# Changing a minibinder against a Streptomyces phosphopantetheine-binding protein

The starting design is a helical minibinder of 90 residues that rests its first three helices against a phosphopantetheine-binding protein from Streptomyces. The target sequence may be one domain of that protein.

Target: VDRARLPAPAALALTGGRPPAGRREELLCRLFAETLGTGVEQVGADDDFFALGGDSIRSIRLVGRAKRAGVRFTPADVFVHRTAAAL

Starting design: SLAEDIIEALRFVAGNKSASRHFLKFMRKRGVSVKDRNAVGKAFIDFYLAQQGDEVTMSQKEKEELLSDPDFNKALDAAMEALAELEANQ

All structures and outcomes here come from a model's prediction of the interface, not from measurement.

On binder helix 1, Phe12 lies among target Ser56, Ile60, Pro75, Ala76 and Phe79, while Asp5 and Glu8 reach target Lys67, Arg72 and Thr74. Helix 2 meets target Ser56 and Ile57. Helix 3 and the following loop run along target Ile57, Ile60, Arg61 and Arg68.

Each trial alters the best design so far, called the incumbent, and is compared with it. Changed residues always belong to the binder.

## Trial 1

Q: Phe12 touches five target residues, and Phe47 on helix 3 leans on target Ile57. What follows from changing Phe12 to Met and Phe47 to Leu?

A: The pair scores far below the incumbent. The model cannot place the variant with confidence, so its contacts are unknown. Both new side chains are hydrophobic, but they probably cover less surface than the flat rings they replace. The effects of the two changes cannot be separated.

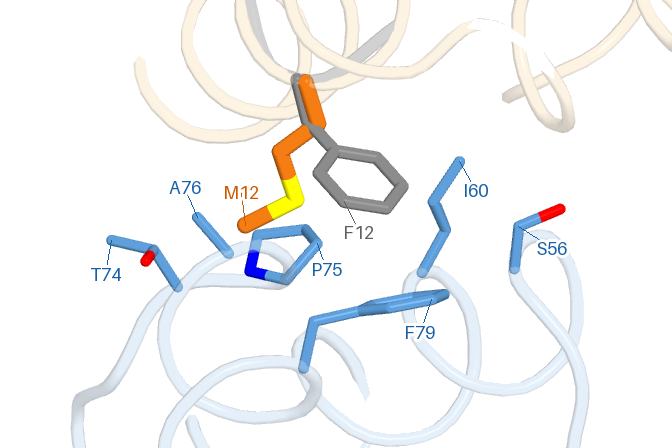
Phe12 to Met, with the variant laid onto the earlier pose near target Ile60, Pro75 and Phe79; the old side chain is gray, the new one orange and the target's residues blue. Throughout, dashed lines are the polar contacts of just the one model drawn; only those that persist from model to model count as bonds in the text.

## Trial 2

Q: Asp5 forms salt bridges with target Lys67 and Arg72, while Ala9 has no steady target contact. How does Asp5 to Phe with Ala9 to Gly fare?

A: The calculation strongly disfavors it, and no reliable pose emerges. Phenylalanine removes a negative charge beside two positive ones, and glycine tends to destabilize a helix. Either could be responsible.

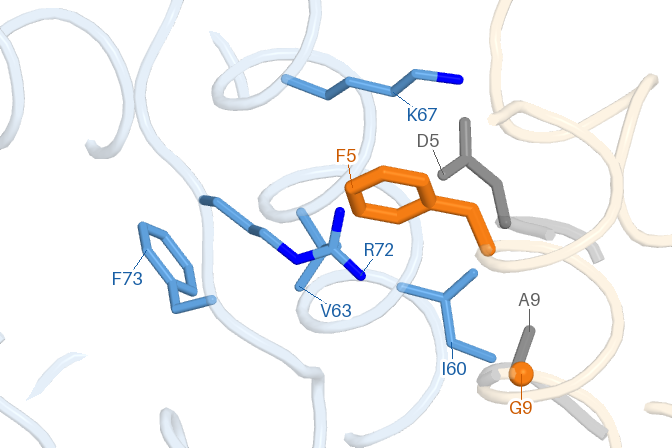
Asp5 to Phe and Ala9 to Gly, with target Ile60, Lys67 and Arg72.

## Trial 3

Q: Ser1, at the tip of the chain, hydrogen bonds through its backbone to target Lys67. What does Ser1 to Tyr do?

A: It scores below the incumbent. The backbone bond survives, the ring finds no partner, and binder Glu55 gains packing and a salt bridge with target Arg68. These contacts do not explain the decline.

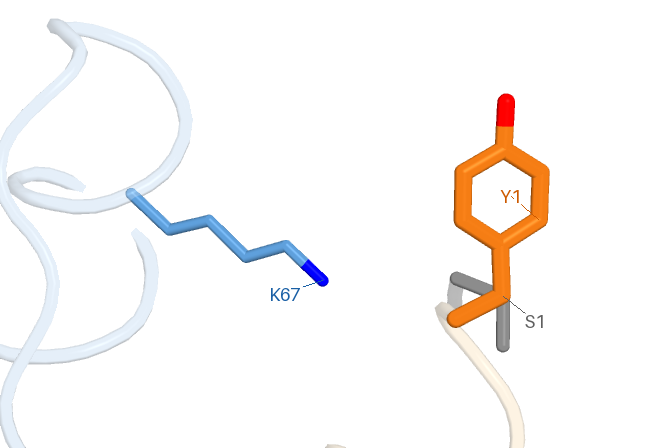
Ser1 to Tyr, with target Lys67.

## Trial 4

Q: Tyr48 on helix 3 rests against target Ile60. What happens on changing Tyr48 to Asn?

A: This change is heavily disfavored by the calculation and leaves the binder's placement uncertain. A short polar amide is a poor substitute for a ring against isoleucine. The tyrosine may also support the binder's own fold.

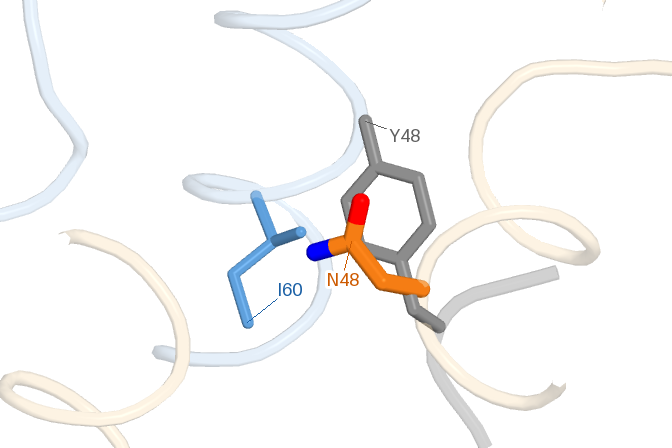
Tyr48 to Asn, with target Ile60.

## Trial 5

Q: Glu8 lies against target Thr74, and Ala19 on helix 2 makes a backbone hydrogen bond to target Ser56. How does Glu8 to Gln with Ala19 to Leu compare?

A: The variant scores below the incumbent. Leu19 keeps the bond and reaches target Ile60, but Gln8 has no steady contact. Binder Phe12 loses target Ser56 and Ile60, and binder Ser1 loses target Lys67. The bulkier leucine may crowd Phe12 out of position, though it is not tested alone.

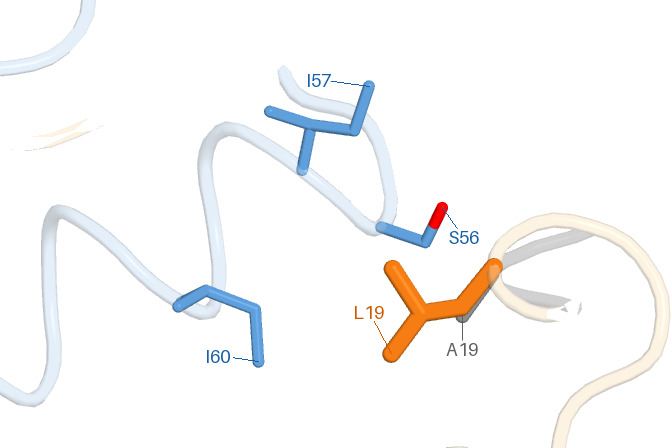
Ala19 to Leu, with target Ser56, Ile57 and Ile60.

## Trial 6

Q: Val56, in the binder loop after helix 3, packs against target Arg68. What if Val56 to Ala accompanies Glu8 to Gln, at the position touching target Thr74?

A: The calculation disfavors the combination. Gln8 touches target Thr74 and Pro75, but Ala56 makes no steady contact. Binder Asp5 also loses its salt bridge with target Arg72, and Ser1 its bond to target Lys67. Alanine is plausibly too short to reach the arginine, although the cost cannot be assigned to one change.

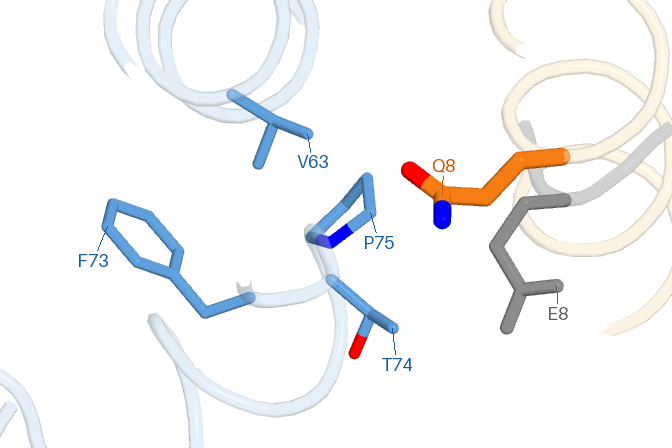
Glu8 to Gln, with target Val63, Phe73, Thr74 and Pro75.

## Trial 7

Q: Phe12 sits in the patch formed by target Ser56, Ile60, Pro75, Ala76 and Phe79. What is the effect of Phe12 to Leu alone?

A: It scores far below the incumbent, with no dependable pose. This time the loss belongs to position 12. Hydrophobicity alone seems insufficient, and the patch probably needs the size and flat shape of the ring.

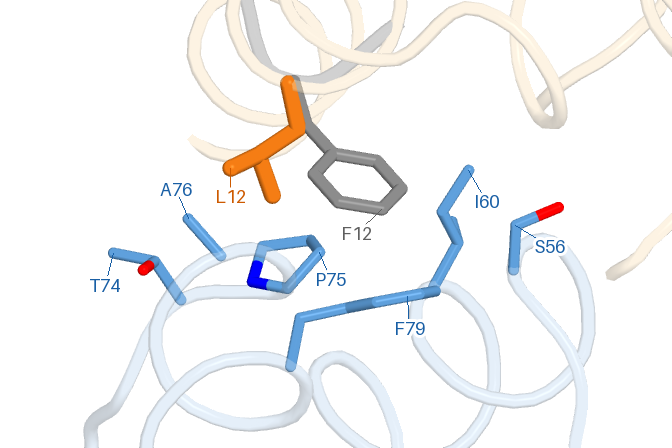
Phe12 to Leu, laid onto the earlier pose, with target Ser56, Ile60, Pro75, Ala76 and Phe79.

## Trial 8

Q: Ala9 lies about one helical turn from Phe12 and has no steady contact with the target. What comes of Ala9 to Thr?

A: The calculation strongly favors it, and this design becomes the incumbent, so Thr9 is carried forward. The threonine packs against target Ile60. Elsewhere, binder Glu55 gains a salt bridge with target Arg68, and Ser1 loses its bond to target Lys67. The small branched side chain likely fills a gap that alanine leaves, extending the nonpolar contact beside Phe12.

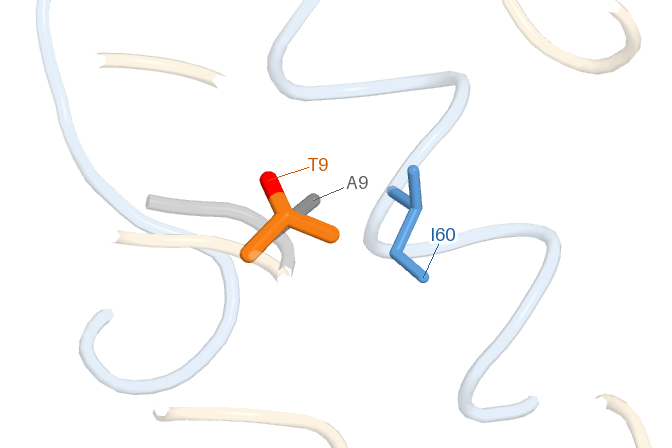
Ala9 to Thr, with target Ile60.

## Trial 9

Q: Phe12 still touches its five target neighbors. How does Phe12 to Tyr, which adds a hydroxyl to the ring, fare?

A: The result scores far below the incumbent. Tyr12 hydrogen bonds to the backbone of target Ser56 and keeps target Ile60 and Pro75, but no longer packs against Ser56, Ala76 or Phe79. Binder Glu8 trades target Thr74 for a salt bridge with Arg72, while binder Gln51 and Val56 pick up target Ile57 and Arg68, respectively. The hydroxyl apparently shifts the ring out of a close fit, and the new contacts do not compensate.

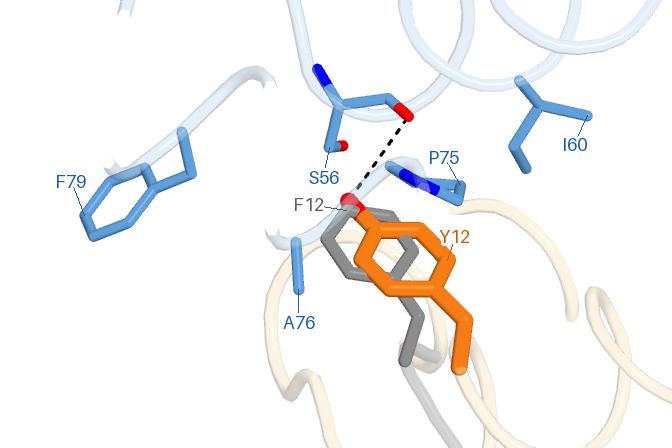
Phe12 to Tyr, with target Ser56, Ile60, Pro75, Ala76 and Phe79.

## Trial 10

Q: Glu8 rests on target Thr74. What does Glu8 to Asp, with the same charge on a shorter chain, do?

A: It is disfavored by the calculation. Asp8 forms a salt bridge with target Arg72 and leaves Thr74. The shorter chain may fit this spot less well, and aspartate is also less suited to a helix than glutamate.

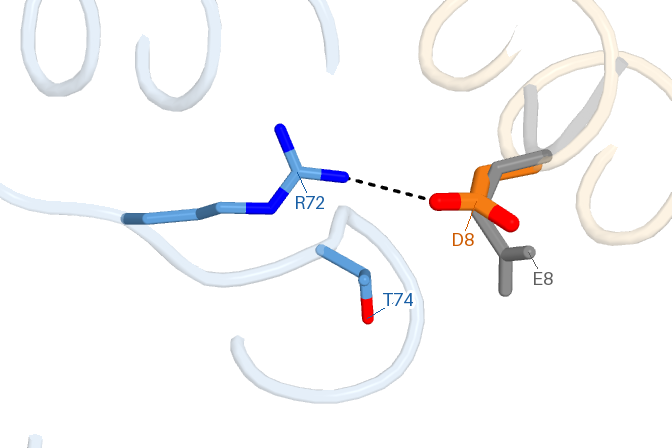
Glu8 to Asp, with target Arg72 and Thr74.

## Trial 11

Q: Leu24 on helix 2 makes no steady contact with the target. What follows from Leu24 to Tyr?

A: The variant scores about level with the incumbent and is not kept. Tyr24 makes no steady contact either, so the position probably lies too far from the interface for the added bulk to matter.

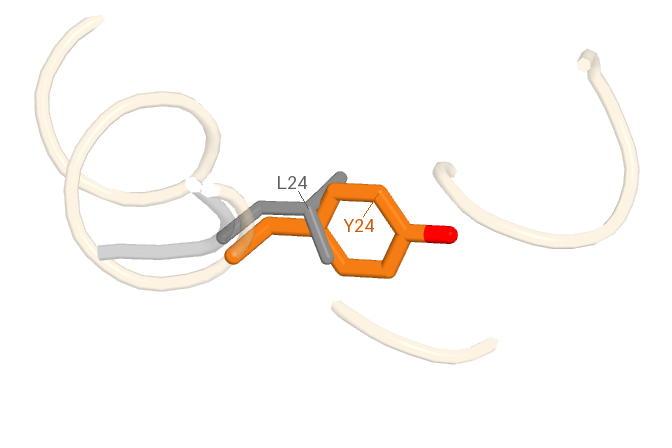
Leu24 to Tyr, with no target residue close enough to be drawn.

## Trial 12

Q: Phe12 occupies the patch around target Ile60 and Pro75, and Gln52 on helix 3 hydrogen bonds to target Arg68. What about Phe12 to Val with Gln52 to Met?

A: Strongly disfavored by the calculation, this variant has no trustworthy pose. Valine is smaller even than the leucine tried alone, so position 12 could account for the whole drop. Methionine also gives up the hydrogen-bonding amide, but its share is unknown.

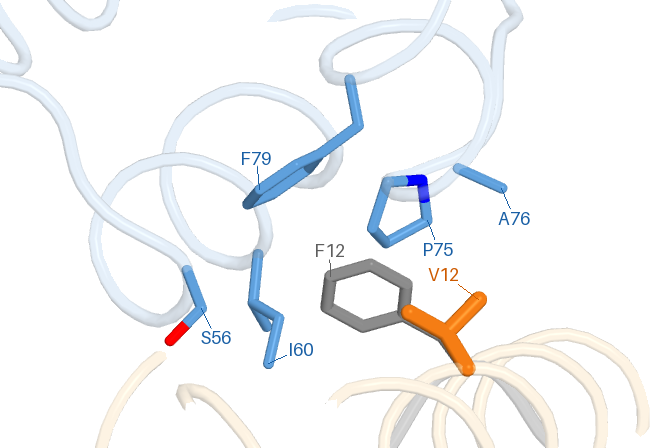
Phe12 to Val, laid onto the earlier pose, with target Ser56, Ile60, Pro75, Ala76 and Phe79.

## Trial 13

Q: Glu8 contacts target Thr74. How does Glu8 to Gln fare by itself?

A: It scores essentially the same as the incumbent, which stays. Gln8 keeps the Thr74 contact, suggesting that length matters more here than charge. This points toward the partner changes as the cause of the declines in trials 5 and 6, though those designs lack Thr9.

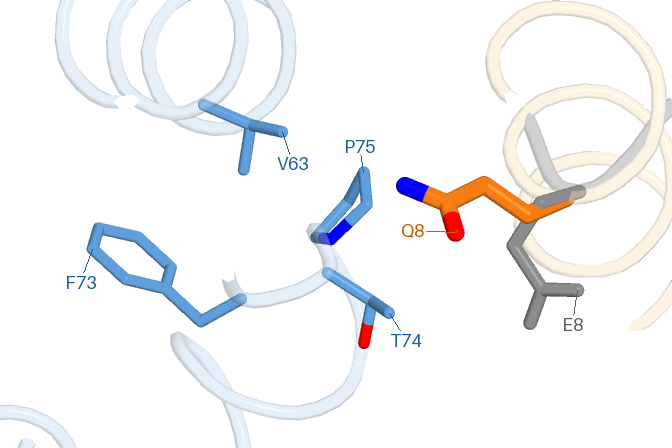
Glu8 to Gln, with target Val63, Phe73, Thr74 and Pro75.

## Trial 14

Q: Glu8 touches target Thr74, while Ala50 on helix 3 has no steady target partner. What results from Glu8 to Asp with Ala50 to Glu?

A: Together they score below the incumbent. Asp8 bridges to target Arg72 and this time keeps Thr74. Glu50 finds no partner, and binder Val56 gains contact with target Arg68. The contacts do not explain the drop. Since both Asp8 variants decline, aspartate's shape or weaker helix preference is a likelier cause than the loss of Thr74.

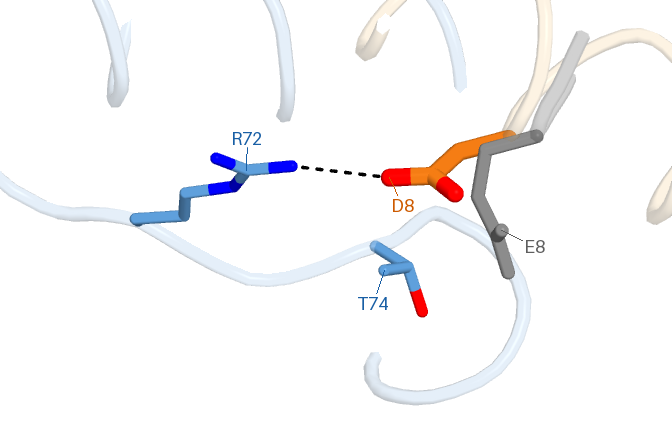
Glu8 to Asp, with target Arg72 and Thr74.

## Trial 15

Q: Asp5 pairs with target Lys67 and Arg72, and Glu55 in the loop pairs with target Arg68. How does Asp5 to Glu with Glu55 to Gln compare?

A: The calculation disfavors these changes. Glu5 keeps its packing and salt bridge with Lys67 but loses Arg72, and Gln55 only grazes Arg68. Weaker charge pairing with this positive surface is a reasonable explanation, though neither change is isolated.

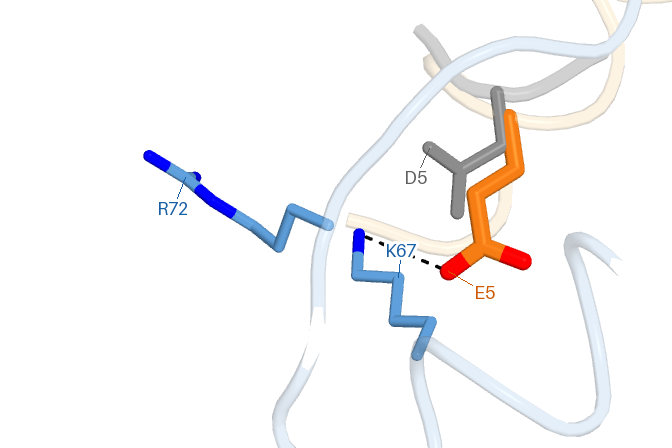
Asp5 to Glu, with target Lys67 and Arg72.

## Trial 16

Q: Neither Gly53, in the loop after helix 3, nor Asp71, on helix 5, has a steady target contact. What happens with Gly53 to Glu and Asp71 to Lys?

A: The pair scores above the incumbent and replaces it. Glu53 forms a salt bridge with target Arg65, while Lys71 makes no steady contact. Binder Glu55 now packs against target Arg68 instead of forming a salt bridge. An added acid beside several arginines is a plausible reason for the gain, but a contribution from Lys71 cannot be excluded.

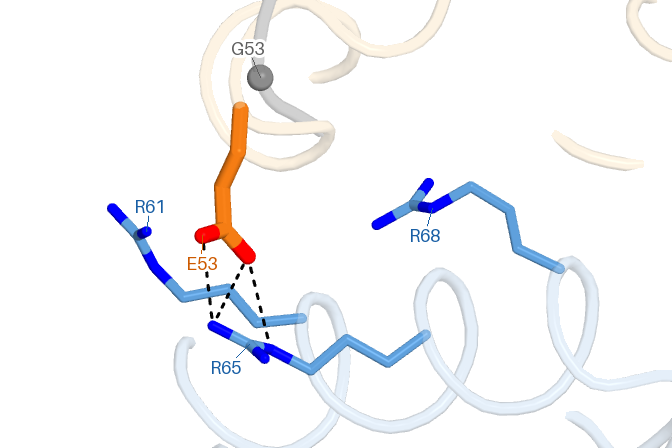
Gly53 to Glu, with target Arg61, Arg65 and Arg68.

## The final design

The best design overall carries Ala9 to Thr, Gly53 to Glu and Asp71 to Lys. It scores far above the starting design, and its interface is predicted with confidence.

Final design: SLAEDIIETLRFVAGNKSASRHFLKFMRKRGVSVKDRNAVGKAFIDFYLAQQEDEVTMSQKEKEELLSDPKFNKALDAAMEALAELEANQ

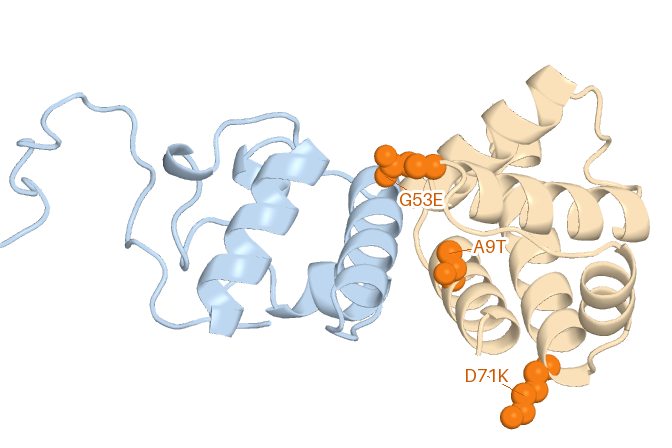
The whole final complex, with the target pale blue, the binder pale orange and the side chains that differ from the start as orange spheres.

## What this target wants from a binder

The predictions favor a closely fitted nonpolar center. Phenylalanine at binder position 12 covers target Ser56, Ile60, Pro75, Ala76 and Phe79, and a small branched threonine at position 9 adds packing on Ile60. Beside this center, binder Ser18 and the backbone of Ala19 hydrogen bond to target Ser56, while His22 and Phe47 lie against target Ile57.

Along the target's positive edge, the favored design places acids and amides. Binder Asp5 pairs with target Lys67 and Arg72, and Glu53 with Arg65. Binder Gln51 bonds to target Arg61 and touches Ile60, while Gln52 and Glu55 meet Arg68. At position 8, either glutamate or glutamine suits target Thr74.

The calculations argue against replacing Phe12, even with tyrosine, and against aspartate at 8, tyrosine at 1 or asparagine at 48, although Tyr48 is not among the final contacts. Paired trials suggest, less firmly, avoiding bulk at 19 and keeping Asp5 and Glu55. An added salt bridge or hydrogen bond does not by itself improve predicted binding, especially when the packing around Phe12 is disturbed.